Nanobody mutations against a Vampirovibrio single-stranded DNA-binding protein

The target is single-stranded DNA-binding protein from Vampirovibrio.

Target sequence: MANSVVLLGRVGQDPELKYFESGSVKAGFSVAVDRNFSKQNRITDWFRVEVWGRQAEFVGEWVKKGSLLSVTGQLEINRWTDQAGNQRENPLIKATDVRFAGSKRDSQPATTAPAY

Starting nanobody, numbered sequentially along the chain: EVQLVESGGGVVQPGGSLRLSCAASGSTISDYLMAWYRQAPGKQRELVALIADGGATESADSVKGRFTISRVNAKDTVYLQMNSLRPEDTALYYCYMFEQGSDSGPDYWGQGTLVTVSS

All structures and effects on binding described here are computer predictions, not measurements.

1. What happens when we mutate the binder's phenylalanine 98 to proline, replacing a CDR3 ring that rests against the target's helical residues Arg54, Phe58 and Trp62? Predicted binding is weaker, and the starting design remains the parent sequence. The variant has no reliable placement on the target. Proline restricts the backbone and lacks an amide hydrogen, so a distorted loop may matter more here than the missing ring.

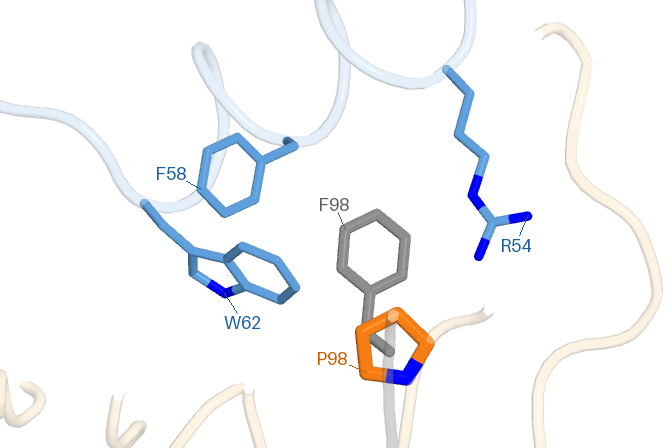
Phenylalanine 98 to proline, laid onto the earlier pose, with the old side chain gray, the new one orange and the target's Arg54, Phe58 and Trp62 blue. In every panel, a dashed line is a polar contact in that particular model; the discussion ignores those that don't recur across predictions.

2. Further along CDR3, the binder's Gly105 hydrogen-bonds through its backbone to the target's Arg54. What does glycine 105 to asparagine do? It lowers predicted affinity and is set aside. No convincing complex emerges. Glycine reaches backbone angles that are difficult for other residues, and the loop may need them to present this bond.

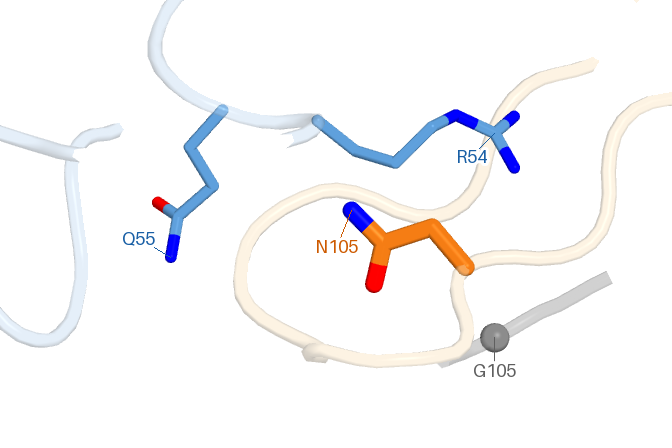
Glycine 105 to asparagine, with the target's Arg54 and Gln55.

3. The binder's Glu99, also in CDR3, only grazes the target's Arg54. How does glutamate 99 to aspartate fare, with the same charge on a shorter side chain? The mutation is predicted to be damaging, and the parent sequence stands. The variant's position is uncertain, and so faint an original contact does not explain the loss.

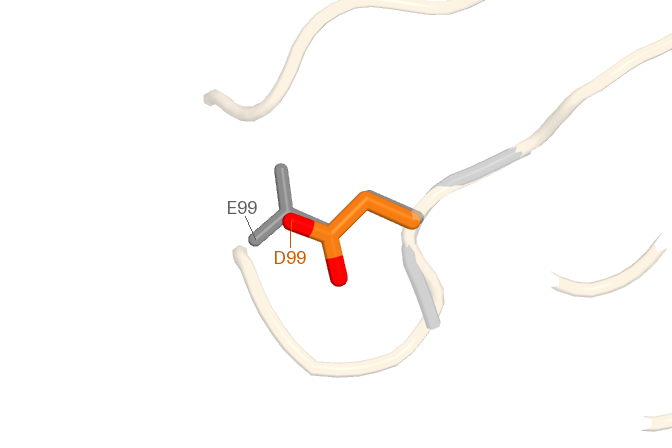
Glutamate 99 to aspartate, laid onto the earlier pose, with no target residue near enough to draw.

4. What about proline 106 to phenylalanine, at another CDR3 residue whose backbone hydrogen-bonds to the target's Arg54? This variant is inferior by the computed score and is dropped. It finds no dependable binding arrangement. Proline may hold the turn in a shape that aims its carbonyl at the arginine, a job that phenylalanine would do less well.

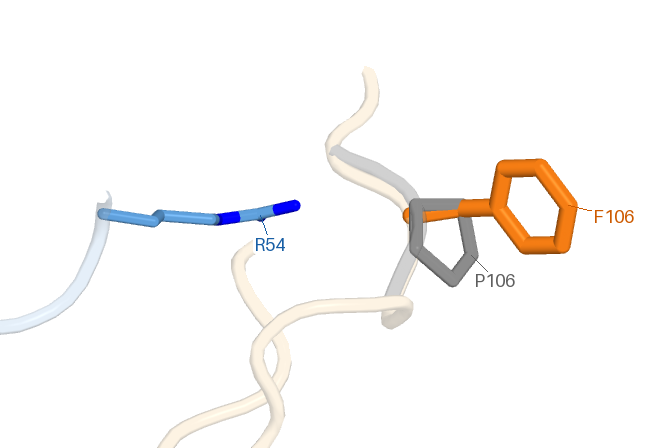
Proline 106 to phenylalanine, laid onto the earlier pose, with the target's Arg54.

5. In CDR2, the binder's Ala56 sits against the target's Gly102, at the end of a strand. What follows from alanine 56 to glycine? Predicted binding is stronger, and the variant becomes the parent sequence. Gly56 only brushes the target's Phe100, Ala101, Gly102 and Asp106, but contacts appear elsewhere. The binder's Tyr37 packs against the target's Glu61, its Ala52 meets the target's Phe100, and its Glu99 backbone hydrogen-bonds to the target's Arg54. Removing a methyl group probably lets the nanobody settle into a better overall fit.

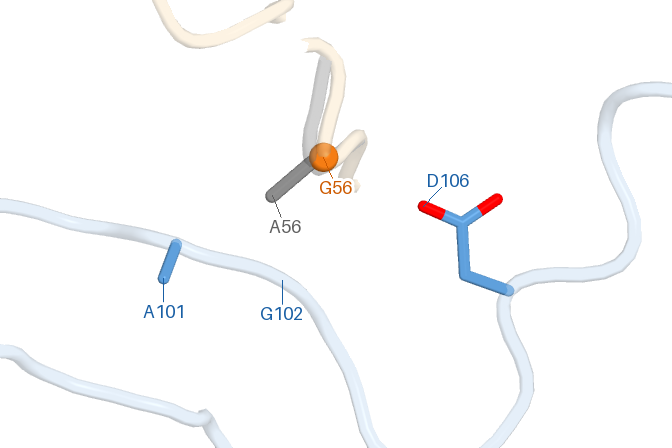
Alanine 56 to glycine, with the old binder laid onto the new pose beside the target's Ala101, Gly102 and Asp106.

6. The binder's Glu58 in CDR2 now forms a salt bridge with the target's Lys64, lies against its Phe100 and hydrogen-bonds to its Ser103. Where does glutamate 58 to aspartate leave us? Predicted affinity is higher, so the mutation is carried forward. Of those interactions, Asp58 keeps only the packing against the target's Phe100. A shorter side chain has less freedom to lose on binding, but the contacts themselves do not account for the gain.

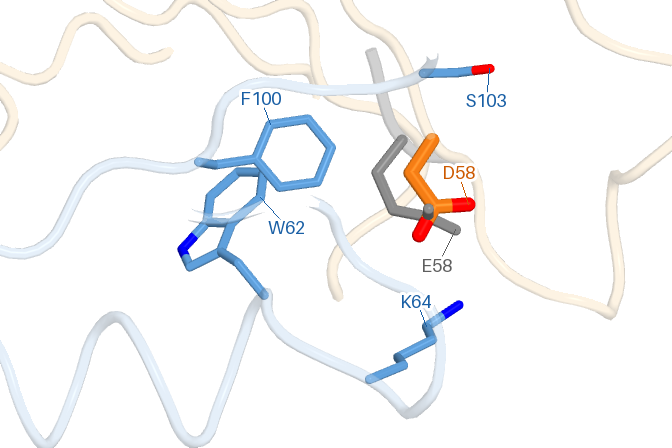
Glutamate 58 to aspartate, with the target's Trp62, Lys64, Phe100 and Ser103.

7. The binder's Gln100 in CDR3 lies along the target's strand residues Arg99 and Phe100. Its backbone hydrogen-bonds to the arginine and its side chain to the phenylalanine's backbone. How does glutamine 100 to methionine turn out? Predicted binding is much weaker, and glutamine stays. The complex can no longer be modelled with confidence. Methionine has a similar reach but no amide, which suggests that the side chain's hydrogen bond to the strand matters.

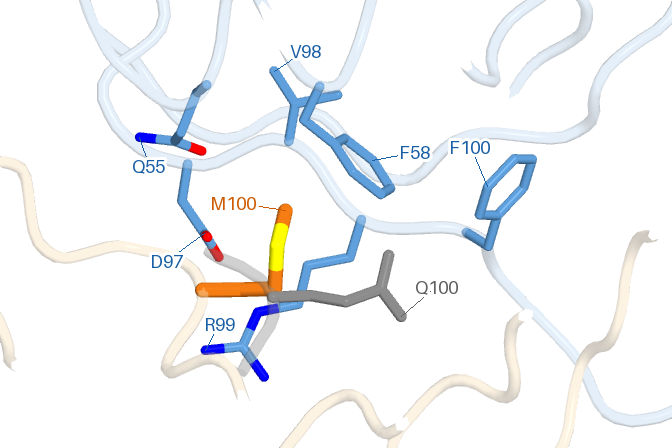
Glutamine 100 to methionine, with the target's Gln55, Phe58, Asp97, Val98, Arg99 and Phe100.

8. What is the effect of aspartate 103 to asparagine, where the binder's CDR3 hydrogen-bonds to the target's Gln55? The mutation is predicted to be advantageous and joins the parent sequence. Asn103 hydrogen-bonds to the backbone of the target's Trp52, Arg54 and Gln55 and nestles against its Gly53 and Arg54. Meanwhile, the binder's Glu99 and Ser102 give up their backbone bonds to that arginine. An amide both donates and accepts hydrogen bonds, whereas a carboxylate only accepts, so asparagine probably better matches the backbone exposed where the target's strand turns into a helix.

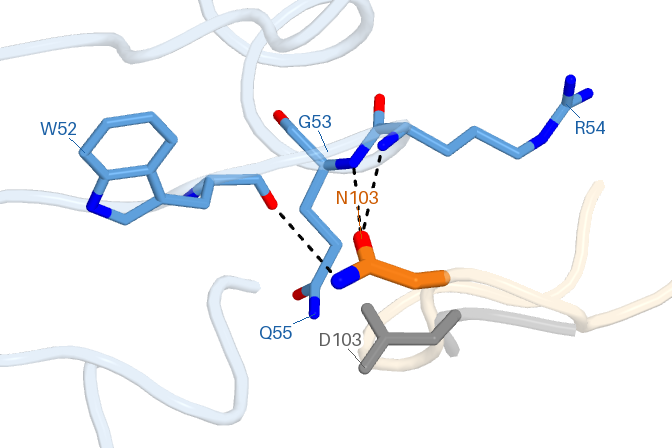
Aspartate 103 to asparagine, with the target's Trp52, Gly53, Arg54 and Gln55.

9. The binder's Gly101 in CDR3 skims the target's Gln55 and the strand from Thr96 to Arg99. What comes of glycine 101 to asparagine? Predicted affinity is far lower, and the variant is discarded. Its placement is unresolved. A glycine lying lightly against so many residues may occupy a gap with no room for a side chain.

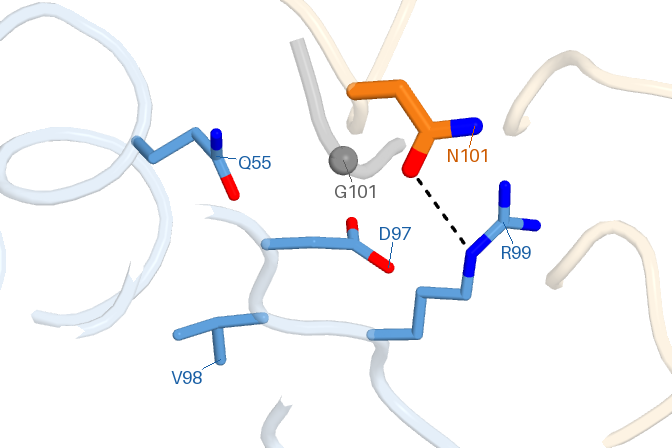
Glycine 101 to asparagine, with the target's Gln55, Asp97, Val98 and Arg99.

10. The binder's Gln100 at this stage packs against the target's Phe58, Arg99 and Phe100 and hydrogen-bonds to the latter two. What would glutamine 100 to phenylalanine do? It is predicted to be very damaging, leaving the parent sequence unchanged. No trustworthy pose results. Despite the aromatic neighbors, a ring shares methionine's apparent shortcoming: it cannot supply the amide's bond to the target backbone.

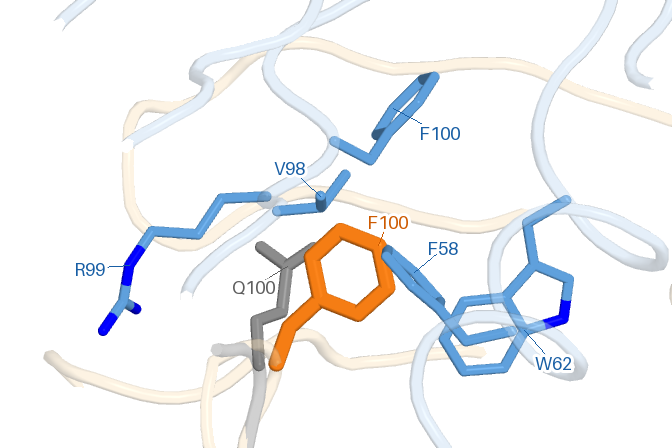
Glutamine 100 to phenylalanine, laid onto the earlier pose, with the target's Phe58, Trp62, Val98, Arg99 and Phe100.

11. The binder's Tyr96, at the base of CDR3, leans on the target's Trp62, while its Gly101 skims the target's Gln55 and Thr96 to Arg99. What if we combine tyrosine 96 to valine with glycine 101 to serine? The pair is greatly inferior by the computed score, and neither is kept. The variant docks in no definite way. Valine may lose the aromatic packing and serine may crowd the strand, but this trial cannot separate the two effects.

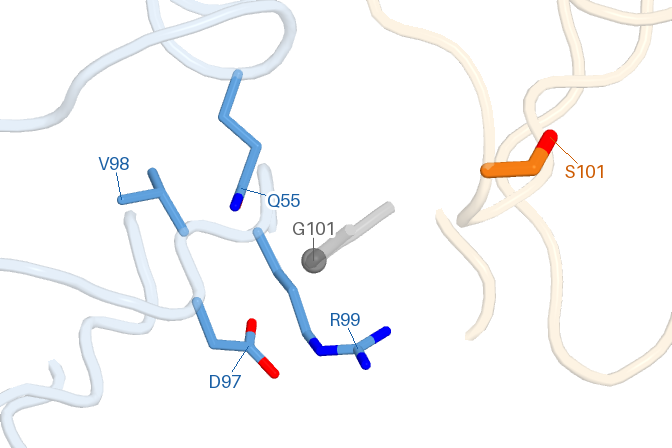
Glycine 101 to serine, laid onto the earlier pose, with the target's Gln55, Asp97, Val98 and Arg99.

12. How does the design respond to asparagine 103 to methionine, at the binder residue that bonds to the backbone of the target's Trp52, Arg54 and Gln55 and packs against Gly53 and Arg54? Predicted binding becomes much weaker, so asparagine is retained. The modelled complex is unreliable. A longer, nonpolar side chain would likely leave those backbone groups without their partner.

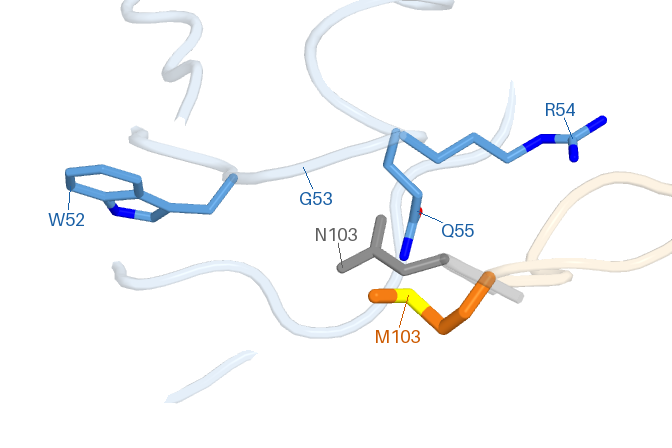
Asparagine 103 to methionine, with the target's Trp52, Gly53, Arg54 and Gln55.

13. Next door in CDR3, the binder's Ser102 has only a glancing contact with the target's Gln55. What does serine 102 to glutamate bring? It is predicted to be tolerated, with essentially no change, and the parent sequence keeps serine. Glu102 packs against the target's Thr96 and hydrogen-bonds through its backbone to the target's Asp97. However, the binder's Asn103 loses its bonds to the backbone of the target's Trp52 and Arg54, along with its packing against Gly53. Gains and losses seem to cancel.

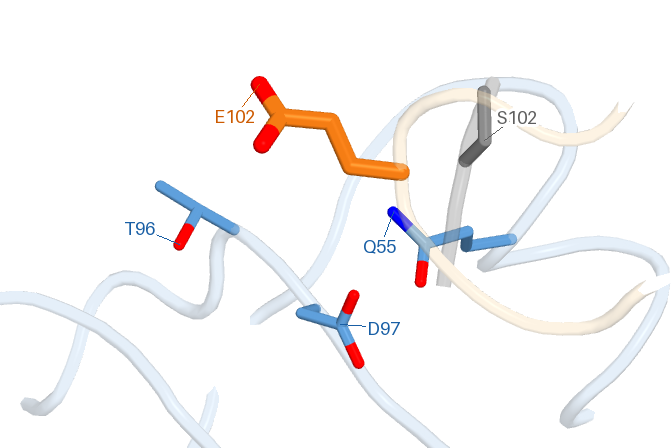
Serine 102 to glutamate, with the target's Gln55, Thr96 and Asp97.

14. Where the binder passes lightly over the target's Gln55 and Thr96 to Arg99, what is the result of glycine 101 to histidine? Predicted affinity is sharply lower, and glycine remains. No clear binding mode is found. As with asparagine, the likely cause is a lack of space or a loop shape that requires glycine.

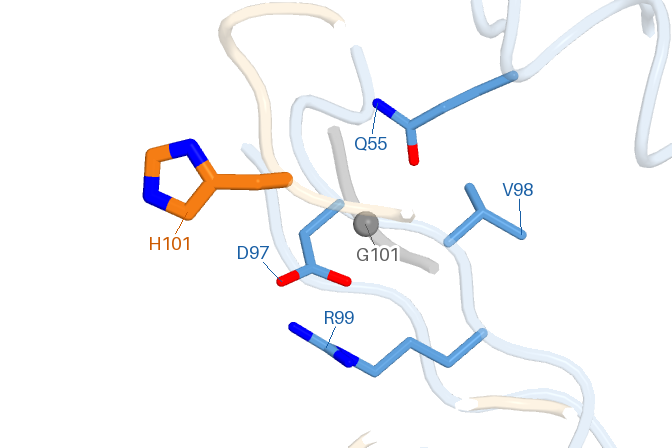
Glycine 101 to histidine, laid onto the earlier pose, with the target's Gln55, Asp97, Val98 and Arg99.

15. The binder's Gly56 brushes the target's Phe100 to Gly102 and Asp106, and its Asn103 engages the target's Trp52 to Gln55. How do glycine 56 to phenylalanine and asparagine 103 to leucine fare together? They are predicted to be highly damaging and are left behind. The nanobody cannot be positioned with any certainty. Leucine lacks the amide, and phenylalanine adds bulk where trimming helped, so either or both could be responsible.

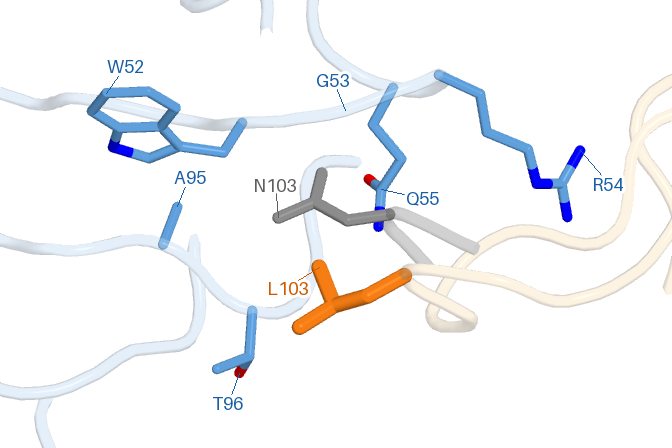
Asparagine 103 to leucine, with the target's Trp52, Gly53, Arg54, Gln55, Ala95 and Thr96.

16. In CDR2, the binder's Ala52 rests on the target's Phe100, while its Asn103 in CDR3 bonds to the backbone of the target's Trp52, Arg54 and Gln55. What happens with alanine 52 to isoleucine plus asparagine 103 to tryptophan? Predicted binding is far weaker, and the parent sequence stands. Its variant yields no credible pose. Tryptophan is probably too bulky to stand in for the small amide, but isoleucine's own effect remains unknown.

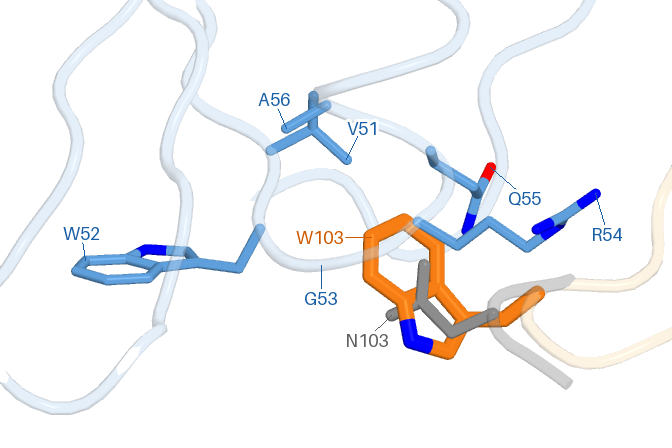
Asparagine 103 to tryptophan, laid onto the earlier pose, with the target's Val51 through Ala56.

17. The binder's Gly54 in CDR2 has no consistent contact with the target, whereas its Phe98 packs against the target's Arg54, Phe58 and Trp62. What do glycine 54 to serine and phenylalanine 98 to alanine do together? Predicted affinity is higher, and both enter the parent sequence. Ser54 just reaches the target's Ala101, Ala98 grazes the target's Trp62, and the binder's Ser59 gains a backbone hydrogen bond to the target's Lys64. A small shift in seating may explain the gain, though neither mutation can be credited alone. The ring is dispensable in this setting, which fits the idea that proline's earlier problem lay in the backbone.

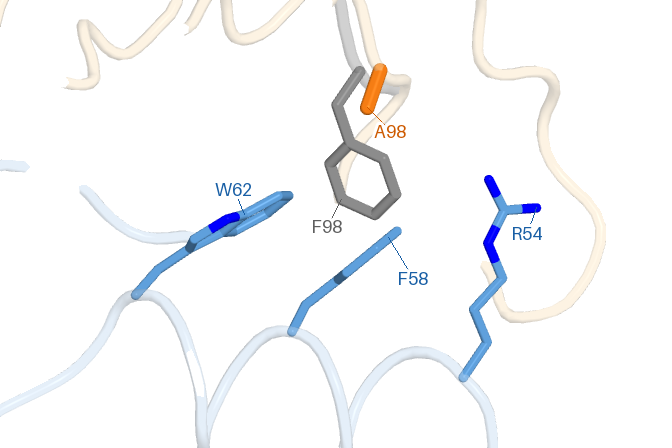
Phenylalanine 98 to alanine, with the target's Arg54, Phe58 and Trp62.

18. In this parent sequence, the binder's Gln100 packs against the target's Arg99 and Phe100 and hydrogen-bonds to the backbone of the latter. What does glutamine 100 to methionine do in these surroundings? Predicted binding is much weaker, and the mutation is rejected. Once more the pose is in doubt. The same result in two backgrounds strengthens the inference that this position needs its amide.

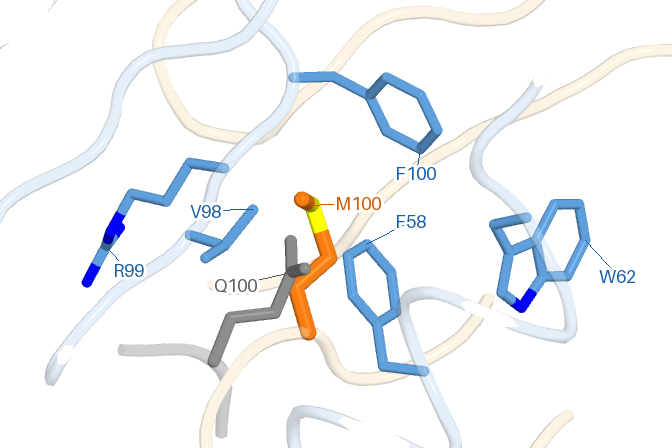
Glutamine 100 to methionine, with the target's Phe58, Trp62, Val98, Arg99 and Phe100.

The best design is that of trial 17. It carries glycine 54 to serine, alanine 56 to glycine, glutamate 58 to aspartate, phenylalanine 98 to alanine and aspartate 103 to asparagine. Its predicted binding is much stronger than that of the starting nanobody, although confidence in the modelled interface is only moderate.

Final sequence: EVQLVESGGGVVQPGGSLRLSCAASGSTISDYLMAWYRQAPGKQRELVALIADSGGTDSADSVKGRFTISRVNAKDTVYLQMNSLRPEDTALYYCYMAEQGSNSGPDYWGQGTLVTVSS

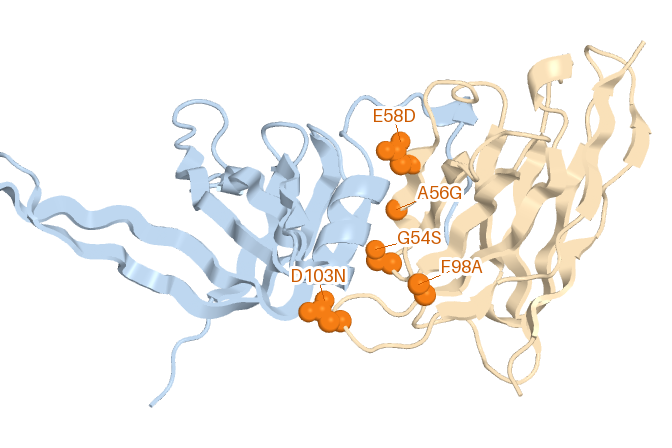
The whole final complex, with the target pale blue, the binder pale orange and the side chains that differ from the start as orange spheres.

So what does this target want from a binder? Above all, the predictions favor amide side chains that meet its exposed backbone: the binder's Gln100 at the target's Phe100, and its Asn103 at the target's Trp52, Arg54 and Gln55. They also favor keeping the binder's Gly101, Gly105 and Pro106, probably for loop shape and clearance, along with Glu99. Position 102 accepts serine or glutamate.

The target's aromatic Trp62 and Phe100 are covered in the final model by the binder's Leu33 and Leu50. The binder's Tyr96 adds packing on Trp62 and its Ala52 on Phe100, while its Tyr37 hydrogen-bonds to the target's Glu61 and Trp62. Around this patch, acidic side chains meet the target's positive charges: the binder's Asp58 and Asp61 pair with the target's Lys64, and its Asp107 with the target's Arg54. Apart from Asp58, none of these binder residues is tested alone.

Elsewhere the predictions favor compact residues on the binder: glycine at 56, aspartate at 58, and serine at 54 together with alanine at 98. They argue against proline at 98, added side chains at 101 or 105, and hydrophobic replacements for the amides at 100 and 103.